# Nanobody designs against histone H3/H4

The target was histone H3/H4 from Streptosporangiaceae.

Target sequence: MRSDLVRAAELIVSSSRLKELQECSALLRKTRQRAEEIVTHAKRVLADAEREGDVERIMTCASQYEQARAAYCRVVNAYITLCRRINQERQELLRDCQEQPDGLVSGHA

Starting nanobody, numbered sequentially: EVQLVESGGGLVQTGDSLRLSCAASGSLSNINYMAWFRQAPGKQRELVARVDRDGEIEYADFAKVRFTISRDTAKQTVYLQMSSLRPEDTAVYYCAVWKKPDFYWGQGTQVTVSS

Predicted complex (target, then binder):
């Protein structure tokens, strides 16, 4: 009886934790999309300066493009880390479900 | 301080290929990007191609198919391989290096493509 209650509580906690990680994943994916838009814009502005041969603008825009790329890389790395954690939580949840005793029920036709 | 010397220009016919070279010397650590620009008579100087320190390459639209930029880091040299040359490619080609806070230019090499 107590073992069944502890096991049920563990499944609820694992499911809730996975749901929270998946919600964070959706938010971080939106953050990645915005960071990508910023990189795309910075690249276009740099290309305009390069087309015009405007050295002062080239240096400014190239620095901003480098900063945008660095920020995008940080967001991508955070997303990869989160995806790895979600996979771990799924594996733990699946393992917890497989530990349920059920052999007596499977005798149906 | 960075010094740049271009070579490989000349007079060629439509359809020919040329390889431009840019030898860099001086203080060469932490270069942000290296590039080729060109300036045709009566026009403003425009990017042909660049390569940054991460190896990312960008080409102008006119260069995307016909030109290739490459870098030999051991020789501190950047190249521009130009193929299928056309009369509109006639220009002075400049090597450029951006090393913060300064932007450095070579003296240029003339490329002339006859019909």
């Amino acid at each position: 009886m107590r073992s069944d209650l502890v096991r049920a509580a563990e499944l609820i906690v694992s499911s809730s934790r996975l749901k929270e990680l998946q919600e964070c994943s959706a938010l971080l994916r939106k953050t990645r999309q915005r960071a990508e838009e910023i990189v795309t814009h910075a690249k276009r502005v740099l290309a305009d300066a390069e087309r015009e041969g405007d050295v002062e603008r080239i240096m400014t825009c190239a620095s901003q493009y480098e900063q945008a790329r660095a920020a995008y890389c940080r967001v991508v790395n955070a997303y990869i880390t989160l995806c790895r954690r979600i996979n771990q939580e799924r594996q733990e949840l699946l393992r917890d479900c497989q530990e349920q005793p059920d052999g007596l029920v499977s005798g149906h036709a | 301080e960075v010094q740049l010397v271009e070579s490989g220009g000349g007079l060629v016919q439509t359809g020919d290929s040329l390889r431009l070279s840019c030898a860099a010397s001086g203080s060469l650590s932490n270069i942000n990007y290296m590039a080729w620009f060109r300036q045709a008579p009566g026009k403003q100087r425009e990017l042909v191609a660049r390569v940054d320190r991460d190896g990312e390459i960008e080409y102008a639209d006119f260069a995307k198919v016909r030109f290739t930029i490459s870098r030999d880091t051991a020789k501190q040299t950047v190249y521009l391989q130009m193929s299928s040359l056309r009369p509109e490619d006639t220009a002075v080609y400049y090597c450029a290096v951006w090393k913060k806070p300064d932007f450095y230019w070579g003296q240029g090499t003339q490329v002339t493509v006859s019909s």

All structures and binding outcomes here are computed predictions, with no experiment behind them.

## The aromatic and charged contacts

Y33→R/D52→W/E56→Y/E58→Q yielded a binder predicted to grip the target far less firmly than the starting design, the first reference. In CDR1, Y33 had hydrogen-bonded to target E50. In CDR2, D52 and E56 had formed salt bridges with target R69, and E58 with target K43. Removing these acids plausibly cost charge pairing, but the design had no reliable pose, and no swap could be blamed individually.

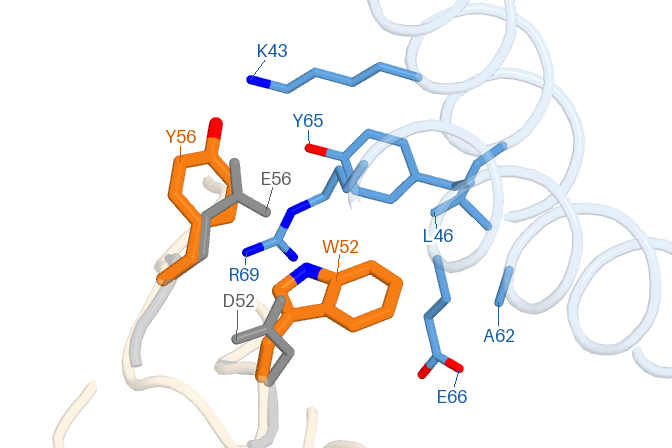
E56→Y and D52→W overlaid on the reference pose near target K43, Y65 and R69, with old side chains gray, new ones orange and target residues blue. The close-ups each come from a single predicted structure, whose polar contacts are dashed; the discussion ignores those that don't recur across predictions.

Modelled binding after F103→Y moved downward. This CDR3 phenylalanine had rested against target V55 and M59. The new placement was uncertain, but a hydroxyl may be hard to accommodate on that nonpolar patch.

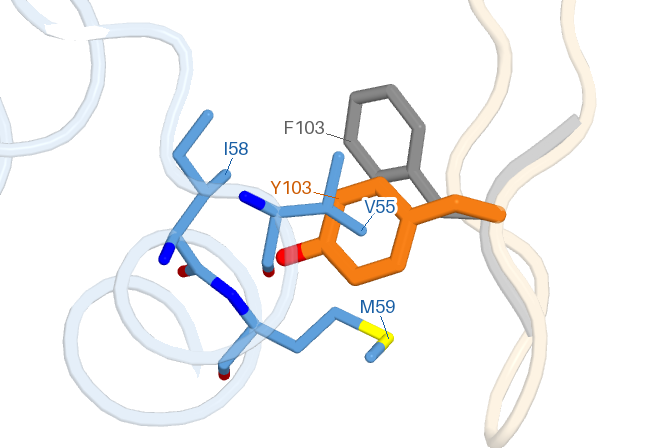
F103→Y overlaid on the reference pose beside target V55, I58 and M59.

E58→L probably left the binder holding the target less tightly, by the prediction. E58 had both leaned on target K43 and paired with its charge. Leucine cannot form that salt bridge, a likely cost, though no dependable pose confirmed it.

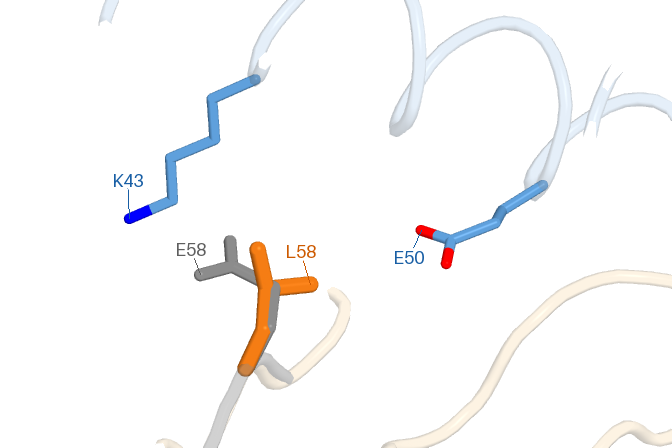
E58→L overlaid on the reference pose near target K43 and E50.

With D54→E/W98→Y/K100→T/P101→E, predicted recognition of the target deteriorated. In CDR3, W98 had covered target M59, A62 and S63, K100 had paired with target E66, and P101 had grazed M59. D54 in CDR2 had paired with target R69. The design altered both packing and charge, and its unresolved pose left the cause open.

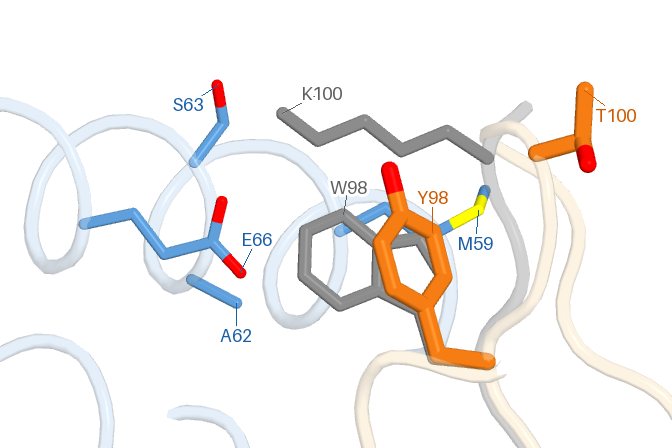
W98→Y and K100→T overlaid on the reference pose by target M59, A62, S63 and E66.

Y33→I gave a far weaker predicted grip than the reference. No trustworthy pose emerged, but isoleucine has neither the ring nor the hydroxyl, so the hydrogen bond to target E50 could not have survived.

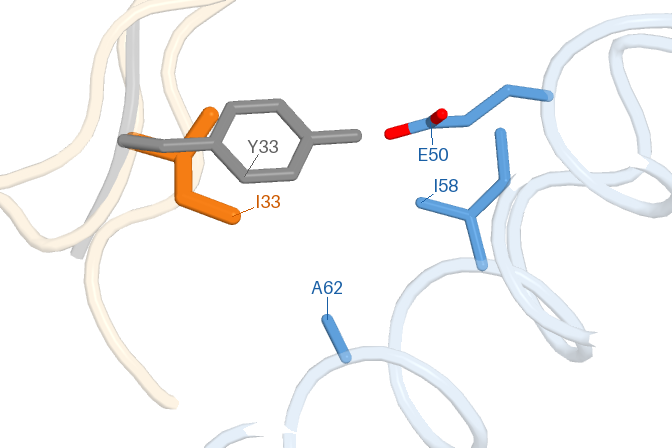
Y33→I overlaid on the reference pose near target E50, I58 and A62.

After W98→H, computed binding fell. The smaller, more polar histidine may have been a poor cover for target M59 and A62, although its position could not be established.

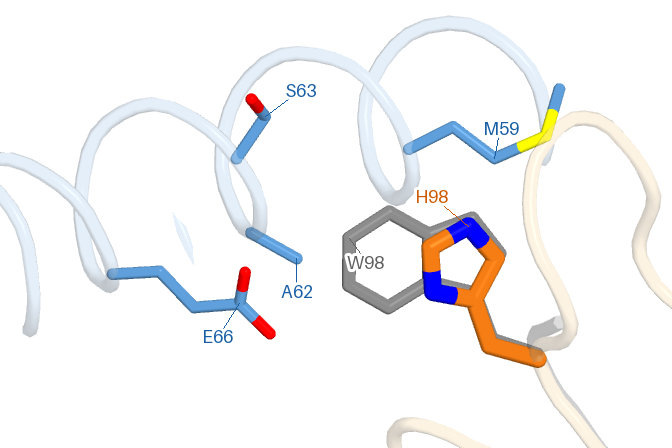
W98→H overlaid on the reference pose by target M59, A62, S63 and E66.

## CDR1 and CDR3 around target E66

N32→F/E56→D/W98→L/K100→S was predicted to leave the binder holding the target more tightly, and became the reference. In CDR1, N32's hydrogen bond to target E66 gave way to a phenyl ring lying against target Y65, E66 and R69. D56 paired with target K43, whereas E56 had engaged Y65 and R69. L98 sat against target A62 and E66, and S100 replaced the lysine's salt bridge to E66 with a hydrogen bond.

The pose also shifted. Binder Y33 gained packing on target L46, F37 on V55 and R50 on E50. The framework lost Q44's contact with target E52 and its backbone hydrogen bonds to target G53 and E50. Broader packing may have outweighed these losses, but the credit belonged to the swaps as a set.

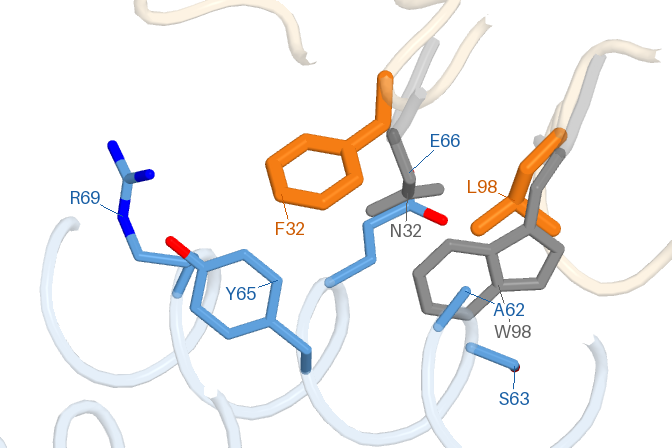
W98→L and N32→F near target A62, Y65, E66 and R69, with the old binder overlaid on the new pose.

With Y33→H, predicted recognition deteriorated sharply. The tyrosine had been touching target L46 and A62 while hydrogen-bonding to E50, and the variant had no credible pose. Since isoleucine had also fared badly, the site seemed to need ring packing and a far-reaching hydroxyl together.

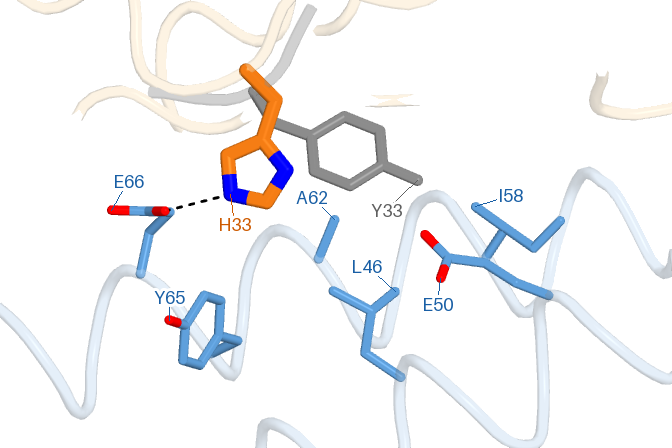
Y33→H among target L46, E50, I58, A62, Y65 and E66.

F32→L/D52→F/R53→P/L98→F produced a much looser modelled grip. F32 and L98 had both packed around target E66, while D52 had only brushed target Y65 and R53 had lacked a lasting contact. Disturbed packing or a proline-constrained CDR2 could have been responsible, but no firm pose distinguished them.

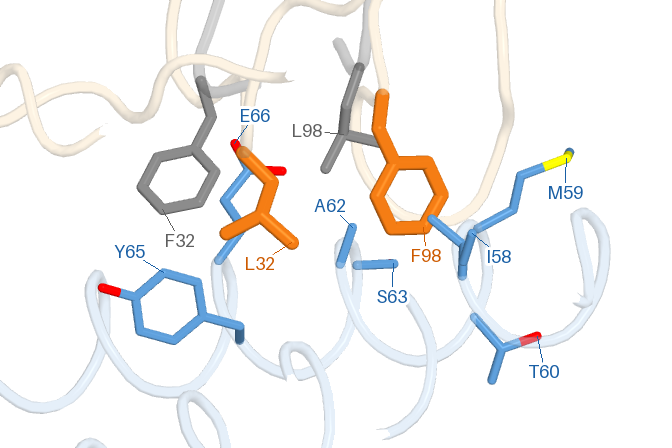
F32→L and L98→F overlaid on the reference pose near target M59, A62, Y65 and E66.

Modelled binding after N30→F/D56→T/S100→R/F103→V dropped steeply. N30 in CDR1 had merely skimmed target E66, but D56 had paired with target K43, S100 had bonded to E66, and F103 had covered target M59 and A62. The design could not be placed reliably. Offering E66 an arginine was evidently not enough alongside the other changes.

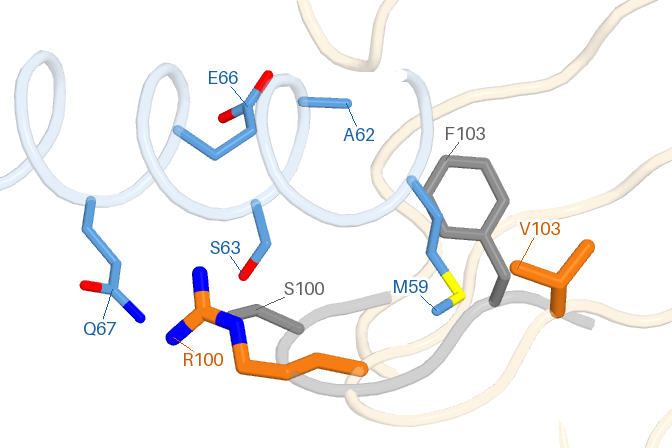
F103→V and S100→R near target M59, A62, S63 and E66.

P101→G probably tightened binding, according to the model, and was carried into the reference. Proline had made only glancing contact with target S63, whereas the glycine backbone hydrogen-bonded to target E66. Binder S100 also switched its bond with E66 to the backbone. Proline lacks an amide hydrogen, so glycine likely supplied both a donor and the flexibility to aim it at the carboxylate.

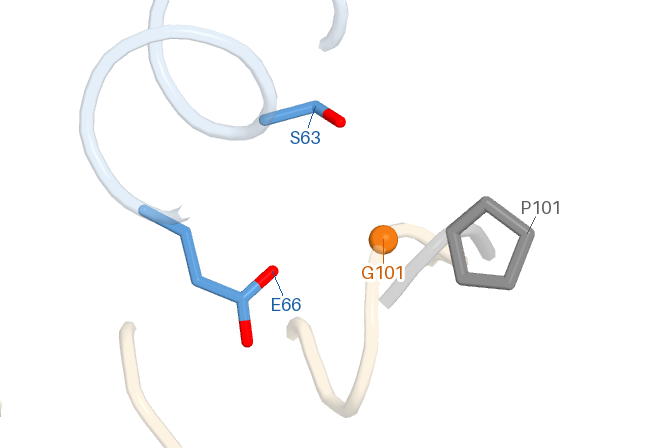
P101→G beside target S63 and E66.

With F32→Q/D52→L/L98→F/S100→D, predicted recognition worsened greatly, and no convincing pose remained. The swaps removed the ring lying on target Y65, E66 and R69, enlarged the leucine against target A62 and S63, and added an acid where the loop bonded to E66. Any of these could have hurt. D52 had had little to lose beyond slight contact with Y65.

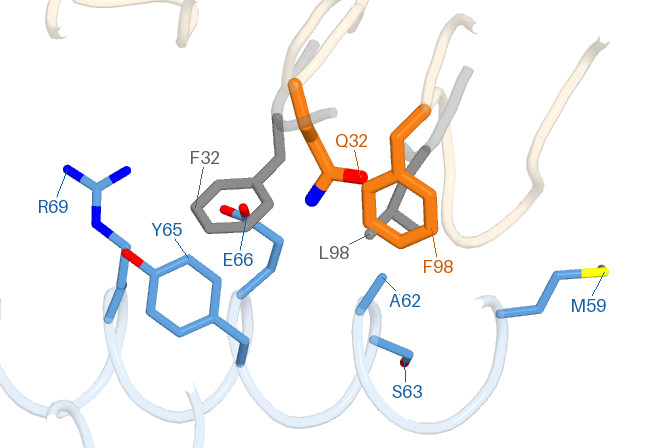
L98→F and F32→Q near target A62, S63, Y65, E66 and R69.

## The CDR2 edge and its CDR1 neighbors

D52→L alone yielded a firmer predicted grip and became the reference. Aspartate had scarcely reached target Y65, and leucine only lightly touched Y65 and K43, so the contacts did not explain the gain. Shedding a charge unpaired since the pose shift may have helped. The result also pointed to the other swaps as the trouble in the previous design.

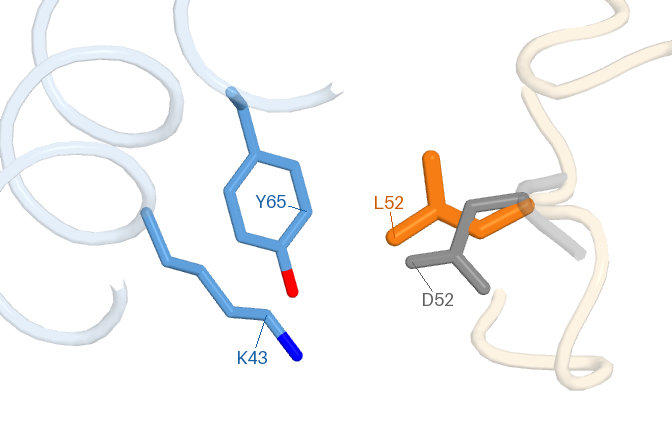
D52→L between target K43 and Y65.

Computed binding after L52→Y/E58→R/L98→I/K99→A moved far downward, despite new contacts. Y52 packed against target Y65 and hydrogen-bonded to E66. R58 turned a faint contact with target E50 into a salt bridge and touched A47, but lay near the like charge of target R51. I98 only grazed target A62, and A99 lost the lysine's marginal contact with E66.

As the pose shifted, binder F32 left target Y65 and R69 for A62, and S100 lost its backbone bond. Y33 gained packing on target E50 and I58, but the additions apparently could not offset the disruption around E66.

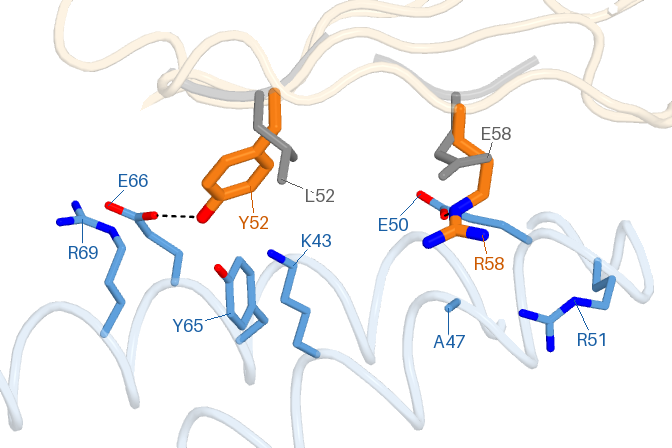
L52→Y and E58→R near target K43, E50, R51, Y65 and E66.

D54→W left the binder holding the target about as tightly in the model, and was not kept. A salt bridge with target R69 was exchanged for packing on Y65 and R69, suggesting that either kind of contact could serve here.

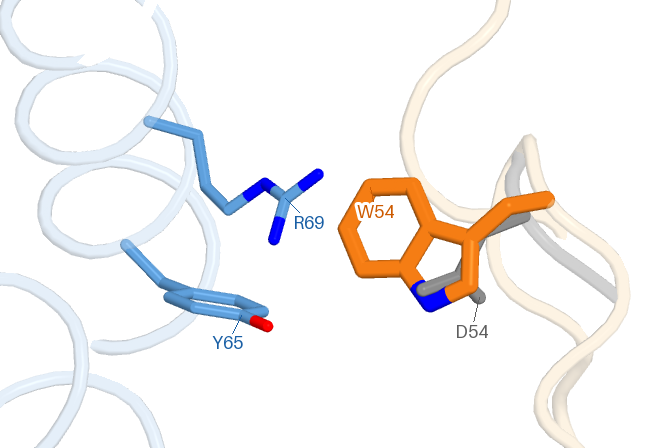
D54→W beside target Y65 and R69.

With F32→A, predicted recognition deteriorated severely. Alanine still touched target E66 but no longer reached Y65 or R69. Binder L98 also lost its packing on E66, and the backbone bonds from S100 and G101 disappeared. New contacts from L52 to Y65 and R53 to E66 did not compensate. The ring thus appeared both to cover the helix and to keep CDR3 seated.

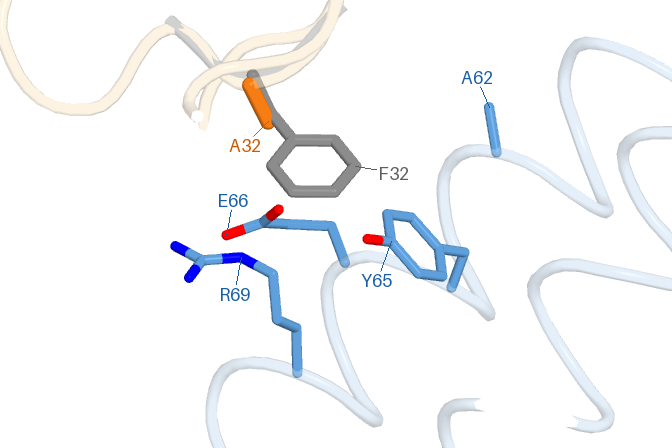
F32→A near target A62, Y65, E66 and R69.

N30→G/M34→I/R53→E/D102→R gave a binder predicted to grip about as firmly, so the reference stood. E53 gained a salt bridge with target R69 as binder D54 lost its own, apparently an even trade. Y33 added packing on target E50 and I58. G30 gave up a slight contact with target E66, and binder positions 34 and 102 made no stable contact before or after.

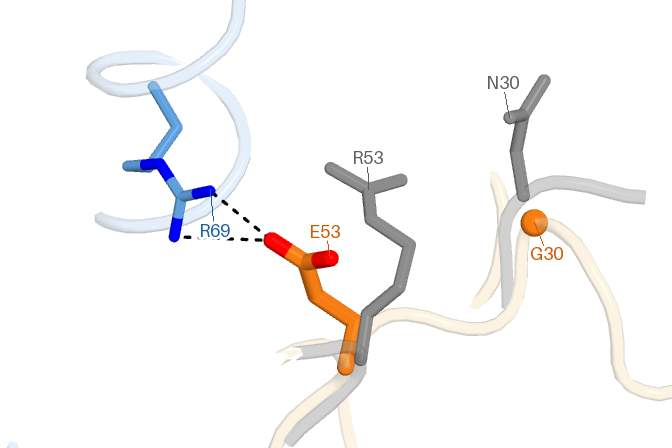
R53→E and N30→G, with target R69.

## What the target wants

The best design carried N32→F/D52→L/E56→D/W98→L/K100→S/P101→G. It was predicted to bind far better than the start, with moderate confidence in its interface.

Final sequence: EVQLVESGGGLVQTGDSLRLSCAASGSLSNIFYMAWFRQAPGKQRELVARVLRDGDIEYADFAKVRFTISRDTAKQTVYLQMSSLRPEDTAVYYCAVLKSGDFYWGQGTQVTVSS

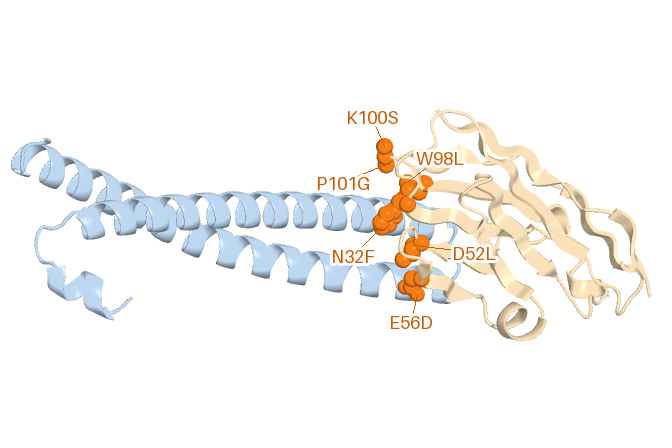
The final complex, with the target pale blue, the binder pale orange and side chains that differ from the start as orange spheres.

The predictions favored two aromatic anchors in CDR1: F32 across target Y65, E66 and R69, and Y33 against target L46 and A62 with a hydrogen bond to E50. In CDR3 they favored backbone donors for target E66, supplied by S100 and G101. L98 fitted beside them, although its benefit was never isolated. Binder F103 and the framework's F37, L47 and W105 gave nonpolar cover to target V55, I58, M59 and A62.

Around this core, the preferred design paired binder R50 with target E50, D56 with K43 and D54 with R69. Position 54 also tolerated tryptophan, and in the shifted pose position 52 did better with leucine than aspartate.

The predictions argued against shrinking F32, replacing Y33 or restoring proline at 101. In the starting pose, they also disfavored tyrosine at 103, histidine at 98 and leucine at 58. New contacts appeared to be a poor bargain when they came at the expense of the packing and backbone bonds around target E66.